# Fitting a nanobody to a PIN domain

The starting design is a nanobody that meets its target, a PIN domain-containing protein from the TACK group, mainly through its CDR3 loop.

Target sequence: MPLIELDVLLAFINRSDRYHEVASRVIGAAISDESYHLSSVALIEMSLIYRSRSMELELEEDLRLLLSLFNGRTTQLTPLEAMRSVWIRRKYGLSFFDSLHAASAMSLDSTIVSFDEAYDGVEELRRIDPREW

Starting binder: QVQLQESGGGLVQAGSSLRLACAATGSISGFDRQGWYRQAPGKQRGMVAIINDDGSTNYADSVKGRFTISRDNAKNTVYLQMNSLKPEDTATYYCHAKVYTRAGRGIQTQHYWGQGTQVTVSS

Predicted starting complex, target first:
Amino acid sequence: MPLIELDVLLAFINRSDRYHEVASRVIGAAISDESYHLSSVALIEMSLIYRSRSMELELEEDLRLLLSLFNGRTTQLTPLEAMRSVWIRRKYGLSFFDSLHAASAMSLDSTIVSFDEAYDGVEELRRIDPREW
Amino acid sequence: QVQLQESGGGLVQAGSSLRLACAATGSISGFDRQGWYRQAPGKQRGMVAIINDDGSTNYADSVKGRFTISRDNAKNTVYLQMNSLKPEDTATYYCHAKVYTRAGRGIQTQHYWGQGTQVTVSS
Repeated sequence: MPLIELDVLLAFINRSDRYHEVASRVIGAAISDESYHLSSVALIEMSLIYRSRSMELELEEDLRLLLSLFNGRTTQLTPLEAMRSVWIRRKYGLSFFDSLHAASAMSLDSTIVSFDEAYDGVEELRRIDPREW
Repeated sequence: QVQLQESGGGLVQAGSSLRLACAATGSISGFDRQGWYRQAPGKQRGMVAIINDDGSTNYADSVKGRFTISRDNAKNTVYLQMNSLKPEDTATYYCHAKVYTRAGRGIQTQHYWGQGTQVTVSS
């Protein structure tokens, strides 16, 4: 299964996002396939972003929605992925969380669904642009 | 609404220095990262340098020790100091910003790109 990056999840949650319809098609396909898991790394990053903006109530509501749609299916962040993220960050210069997303995708099928072109520079990954889904 | 404008590119001889600037119009509050990417003809666009919201930086191996990224928050400007330029540094250089913005009760991820500035390094 591909890893669904936080930027797609956020576009899905926010109905006024210019990419909401595109993201909703991606999420709709993902939740109809019970093998898909919600990325725990994406939820951790989401939590930090919301907390830094005093959006804890919104965070709780949005986390409940996502967990309900995926029927509680989540990926795990393992020590191997933490180690790989260091190498990815050094080799490709990705940010802290983007390197973790890349490492998580490599533990899956090495495909990441994201609007972020930064992933195109990672030789081990294939990025799917949600606008091309 | 944010717009990014690069400046400082040009034609220089190998061994020279250039300083690129990326000025943002509008508010860049809540950014995740800003950075510089480059694309040479026939190649994919690649990361050169990034600066994260906590001030930490990352560089492509090919530019480590020669390039320095910095940010002036008062001017909403990100700089790339490029020293000891080589012909292989020849490319179009793009400024990029990844920003989280609040829209009502939600968060949006925004990616802003500049139009690019040409850097040409002759041997």

Numbering runs sequentially along each chain rather than following an antibody scheme. Binder R33 and K98 form salt bridges with target D98 and D116, while binder Y100 and I107 cover a hydrophobic patch around target L10 and I49. CDR2 rests against target G93 and S95.

Each new design makes replacements in the best design so far. All structures and changes in binding here come from computation, not experiment.

## CDR3 and the hydrophobic patch

What comes of Y to F at position 100 and H to Y at position 111? Binder Y100 touches target L10 and I49 and hydrogen-bonds to E45 and R53; binder H111 touches target D116.

Result: Predicted binding is improved, and both replacements are kept. F100 gives up the bond to target E45, while Y111 adds contact with target F115 and a hydrogen bond to D7. The tyrosine's longer reach may help, though neither replacement is tested alone.

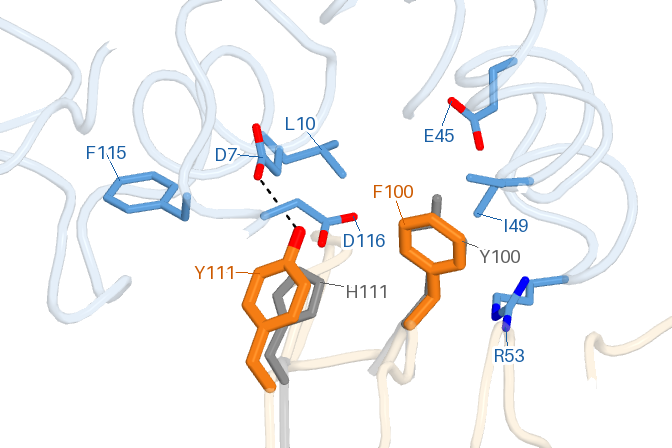
Y to F at position 100 and H to Y at position 111, old side chains gray and new orange, with target D7, I49 and F115 in blue. Each close-up shows one of several predicted models, with close polar atoms joined by dashes; the description keeps to bonds found in a majority of the models.

How about R to Y at position 102 and R to K at position 105? Binder R102 touches target M55 and pairs with E58; binder R105 pairs with target E61 and D62.

Result: This design is inferior by the score and is dropped. Y102 still meets target M55, while K105 only grazes target N14 and S16. The salt bridges disappear, although that need not be the cause.

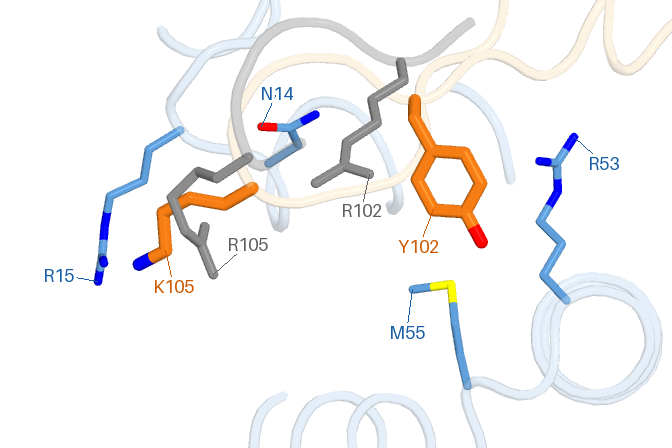
R to Y at position 102 and R to K at position 105 near target N14 and M55, with the old binder overlaid on the new pose.

What follows F to I at position 100, R to K at position 102 and Y to D at position 111? The old residues meet target L10 and I49, M55 and E58, and D7, F115 and D116, respectively.

Result: Predicted binding is greatly reduced, so none is kept. I100 loses target L10, K102 loses target E58, and D111 has no lasting contact. The nearby target acids plausibly repel the new aspartate.

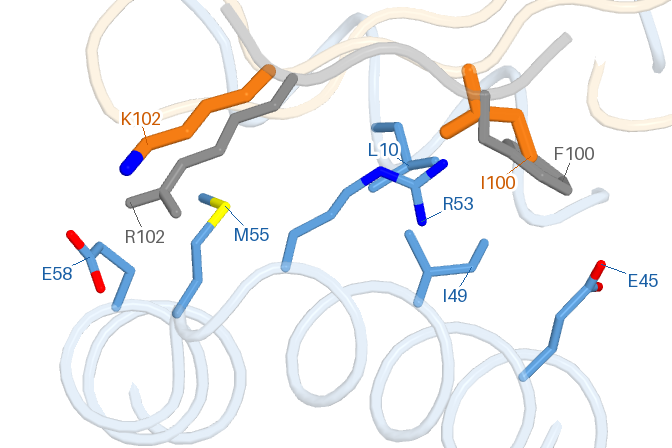
F to I at position 100 and R to K at position 102, near target I49 and M55.

## CDR2 and the middle of CDR3

What does N to F at position 58 do? The asparagine rests on target G93.

Result: The design is superior by the score and carries forward. F58 spreads across target K91, Y92 and G93, suggesting that a broad ring suits this surface.

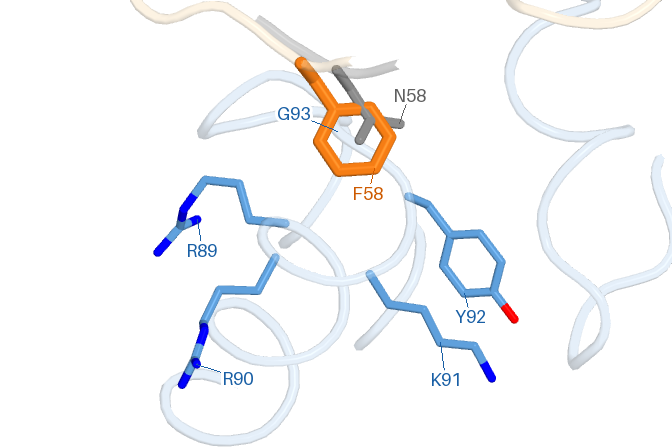
N to F at position 58, beside target K91, Y92 and G93.

Does A to R at position 103 matter? The alanine only brushes target N14.

Result: Predicted binding is essentially unchanged, and alanine stays. The arginine finds no steady partner, so its charge probably adds little.

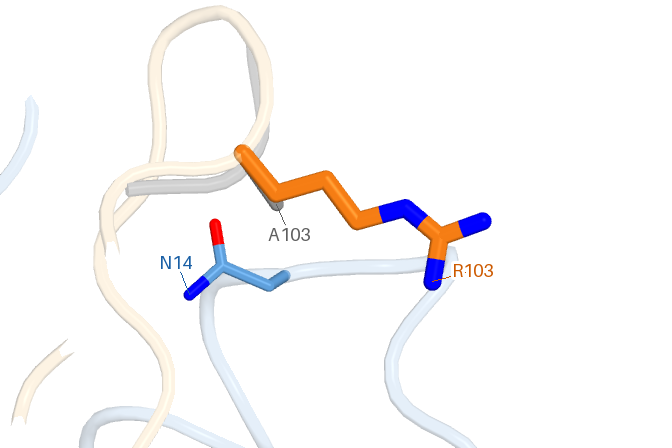
A to R at position 103, near target N14.

What about R to G at position 105 with Q to S at position 108? The arginine engages target E58, E61 and D62; the glutamine skims target N14, S16 and D17.

Result: The design is about level by the score and is not adopted. G105 loses the salt bridges, while S108 hydrogen-bonds to target N14 and D17. The effects may cancel, or both may be small.

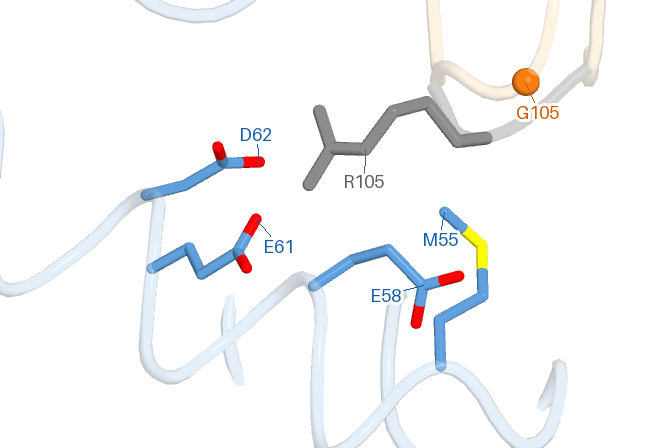
R to G at position 105, near target E58, E61 and D62.

How do F to L at position 58, F to Y at position 100 and T to Y at position 109 fare? The old residues contact target K91 through G93, I49 and R53, and D7, respectively.

Result: Predicted binding is sharply reduced, and all are discarded. L58 loses target K91, and Y100 its bond to target R53. Y109 reaches target L6, L10 and E45, but its bulk may crowd binder I107, which loses target L10.

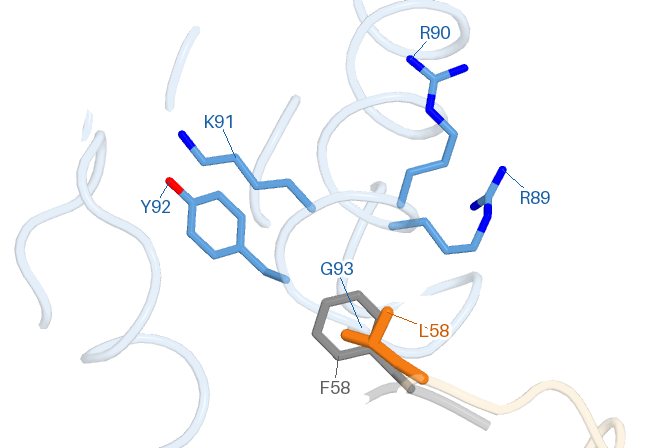
F to L at position 58, beside target K91 and Y92.

## Around the acidic cluster

What happens with S to I at position 29, A to R at position 103 and T to V at position 109? The serine has no stable contact, the alanine grazes target N14, and the threonine sits against target D7.

Result: Predicted binding is improved, making this the best design so far. I29 lies against target R53 and bonds to it through the backbone, R103 brushes target S16, and V109 stays on target D7. Binder K98 also gains a salt bridge to target E5. Several of these changes could contribute.

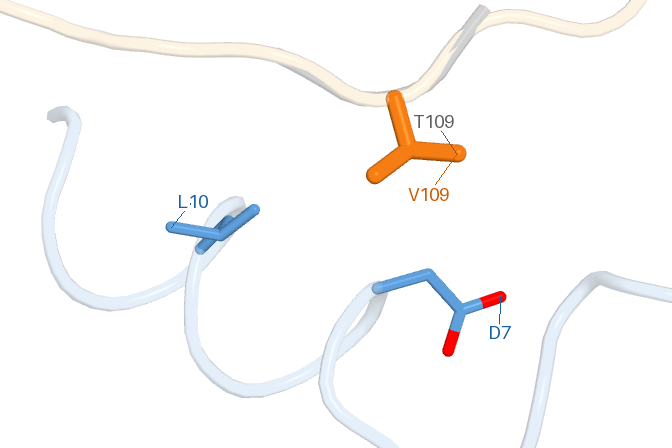
T to V at position 109, near target D7 and L10.

What is the effect of K to S at position 98? The lysine forms salt bridges with target E5, D98 and D116.

Result: The design is far inferior by the score, so lysine stays. Serine makes no steady contact, and likely lacks both the reach and the charge these acids favor.

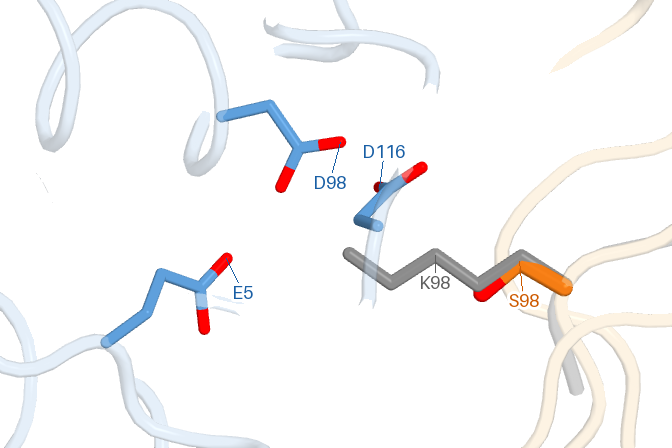
K to S at position 98, facing target E5, D98 and D116.

How about F to Y at position 58, R to W at position 105 and I to L at position 107? The old residues meet target K91 through G93, the acids E58, E61 and D62, and I49, Y50 and M55, respectively.

Result: Predicted binding is reduced, and the design is set aside. Y58 adds a hydrogen bond to the backbone of target K91, but W105 forms no salt bridges and L107 loses target I49. Leucine's different branching may fit less well.

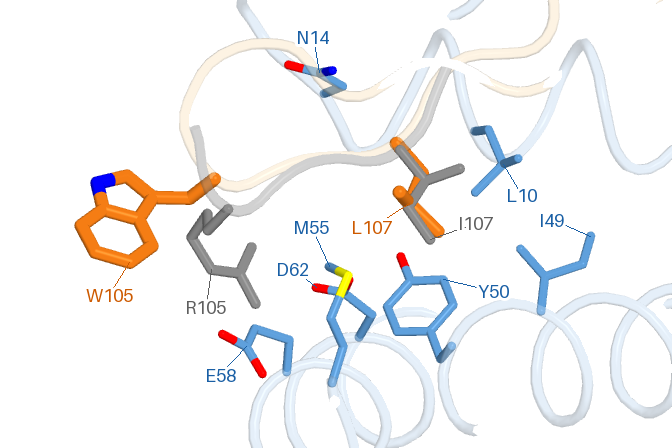
I to L at position 107 and R to W at position 105, near target I49, Y50 and M55.

What does I to E at position 107 bring? The isoleucine nestles against target I49, Y50 and M55.

Result: Predicted binding is much reduced, and isoleucine remains. Glutamate pairs with target R53 but leaves Y50 and M55. The salt bridge probably cannot repay the cost of putting a charge on a hydrophobic patch.

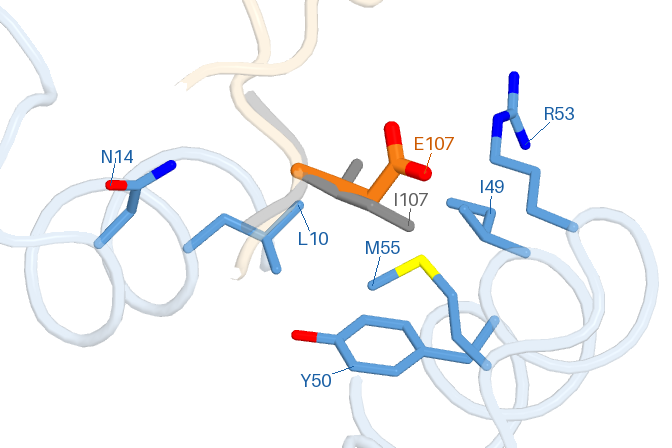
I to E at position 107, among target I49, Y50, R53 and M55.

What follows K to R at position 98 with V to S at position 109? The lysine pairs with target E5, D98 and D116, and the valine touches target D7.

Result: By the score this design is markedly inferior, and neither replacement is kept. R98 loses target E5, while S109 still touches target D7. Arginine's shape may fit poorly, or valine's nonpolar surface may be missed.

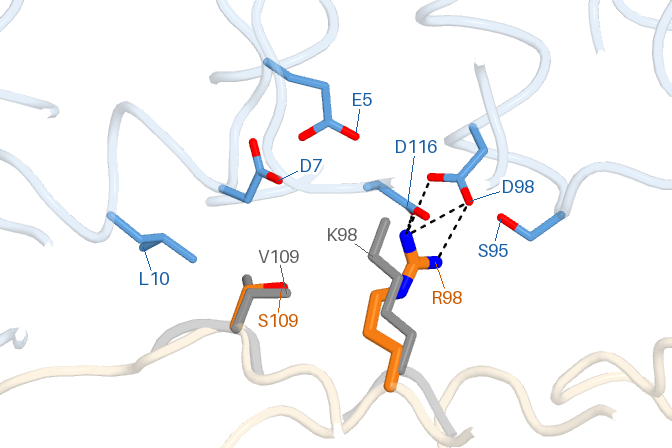
K to R at position 98 and V to S at position 109, near target E5, D7 and D98.

## Across the binding loops

How do I to M at position 50 and F to P at position 100 fare? The isoleucine skims target G93; the phenylalanine lies on target I49.

Result: Predicted binding is reduced, so both are dropped. M50 has no lasting contact, while P100 keeps target I49 and makes a backbone bond to R53. Proline may reshape the loop, but the contacts give no clear explanation.

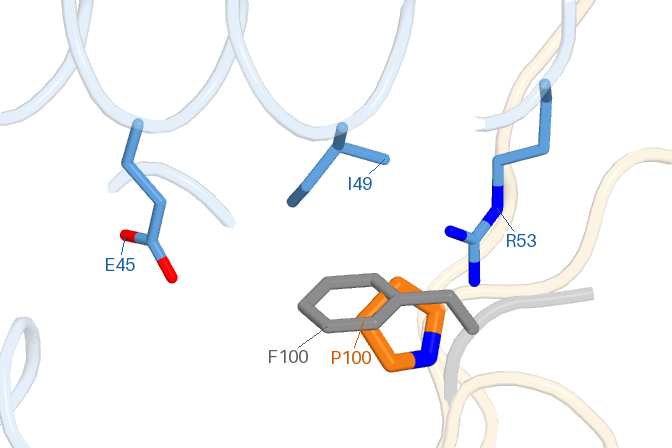
F to P at position 100, near target I49 and R53.

What about Y to N at position 111? The tyrosine hydrogen-bonds to target D7 and lies against F115 and D116.

Result: The design is far inferior by the score, and tyrosine stays. Asparagine loses target D7 and only grazes the others, apparently too short to span this site.

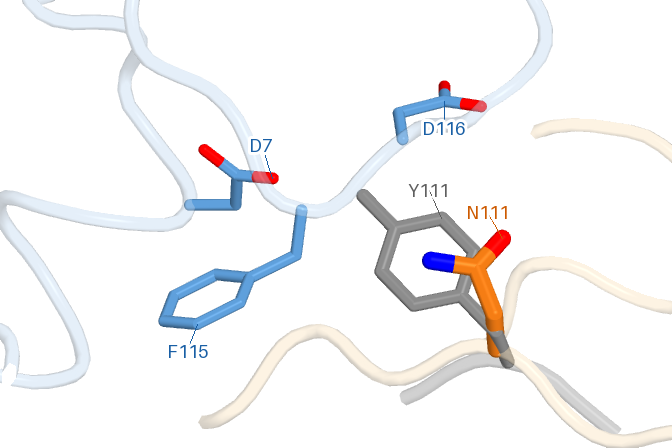
Y to N at position 111, beside target D7, F115 and D116.

What comes of D to F at position 32, F to E at position 58 and G to E at position 106? The aspartate bonds to target S95, near the like charges of E45 and D98. The phenylalanine covers target K91 through G93, and the glycine brushes target N14.

Result: Predicted binding is greatly reduced, and the design is discarded. The binder shifts, putting F32 on target I49, its E58 on target S95 and F96, and E106 on target N14 and S16. Binder R33 loses its bridges to target D98 and D116, a likely cost.

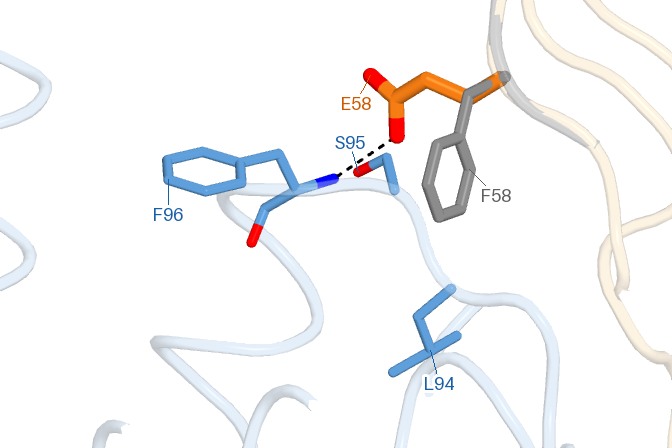
F to E at position 58 near target S95 and F96, with the old binder overlaid on the new pose.

What happens with R to F at position 102 and Q to S at position 108? The arginine touches target M55 and pairs with E58; the glutamine bonds to target D17.

Result: The design is superior by the score, and both replacements carry forward. F102 lies on target R53 and M55, S108 bonds to target N14 and D17, and binder F100 gains target L10 and E45. This fit appears to outweigh the salt bridges lost at binder positions 102 and 105.

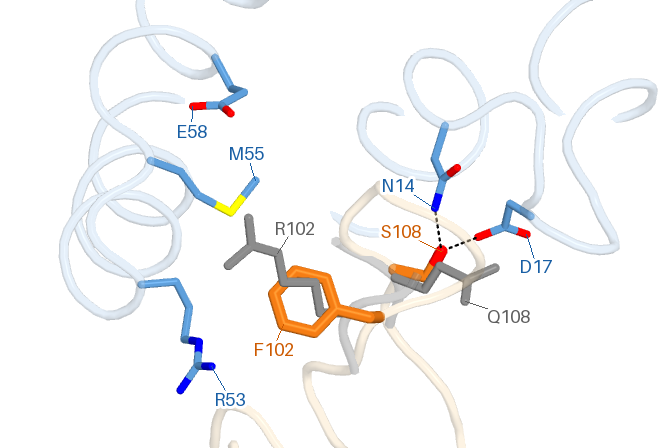
R to F at position 102 and Q to S at position 108, near target N14, D17, R53 and M55.

How about D to Y at position 54, G to D at position 104 and Y to F at position 111? The aspartate grazes target F96 and the glycine target S16; the tyrosine bonds to target D7 and touches F115 and D116.

Result: Predicted binding is sharply reduced, so none is kept. Y54 settles on target F96 and D104 bonds to target S16. F111 keeps its ring contacts but cannot hydrogen-bond to target D7, a plausible cause that this combination does not isolate.

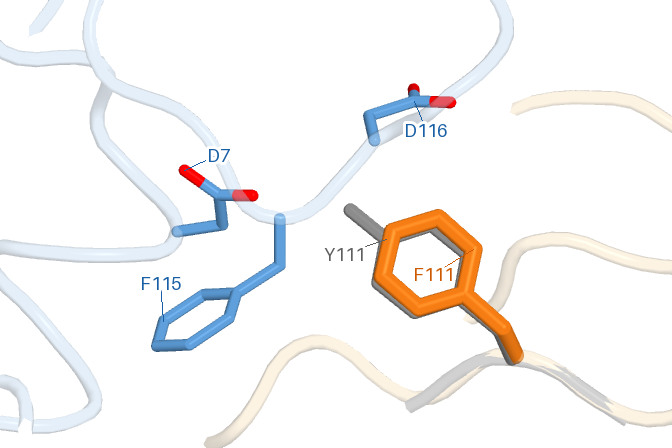
Y to F at position 111, beside target D7, F115 and D116.

## What this target wants

The overall best is the design that adds F102 and S108 to the earlier I29, F58, F100, R103, V109 and Y111. Its predicted binding is greatly improved over the start, and its interface is modelled with confidence.

Final binder: QVQLQESGGGLVQAGSSLRLACAATGSIIGFDRQGWYRQAPGKQRGMVAIINDDGSTFYADSVKGRFTISRDNAKNTVYLQMNSLKPEDTATYYCHAKVFTFRGRGISVQYYWGQGTQVTVSS

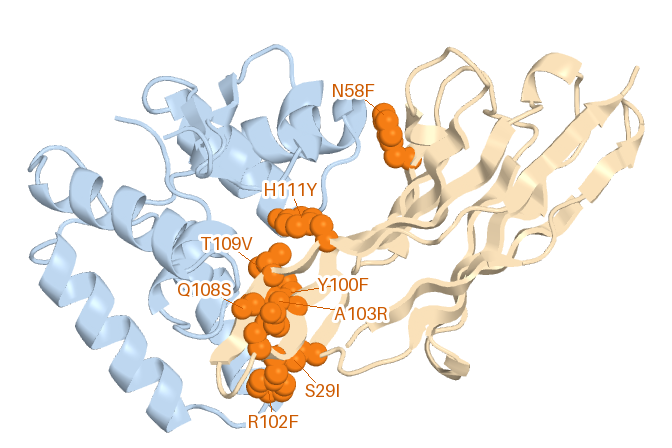
The final complex, target pale blue and binder pale orange, with side chains that differ from the start as orange spheres.

The clearest preferences come from single replacements. The predictions favor lysine at binder position 98 for target E5, D98 and D116, hydrophobic isoleucine at 107 for target I49, Y50 and M55, and tyrosine at 111 for target D7 and F115. An aromatic ring at 58 suits target K91 through G93.

With less certainty, they favor keeping binder R33 by the acidic cluster, with phenylalanines at 100 and 102, nonpolar residues at 29 and 109, and a small hydrogen-bonding side chain at 108. The salt bridges of binder R105 appear dispensable.

The predictions argue against short side chains at 98 or 111, an acid at 107, and combinations that gain contacts at the edges while disturbing these central ones.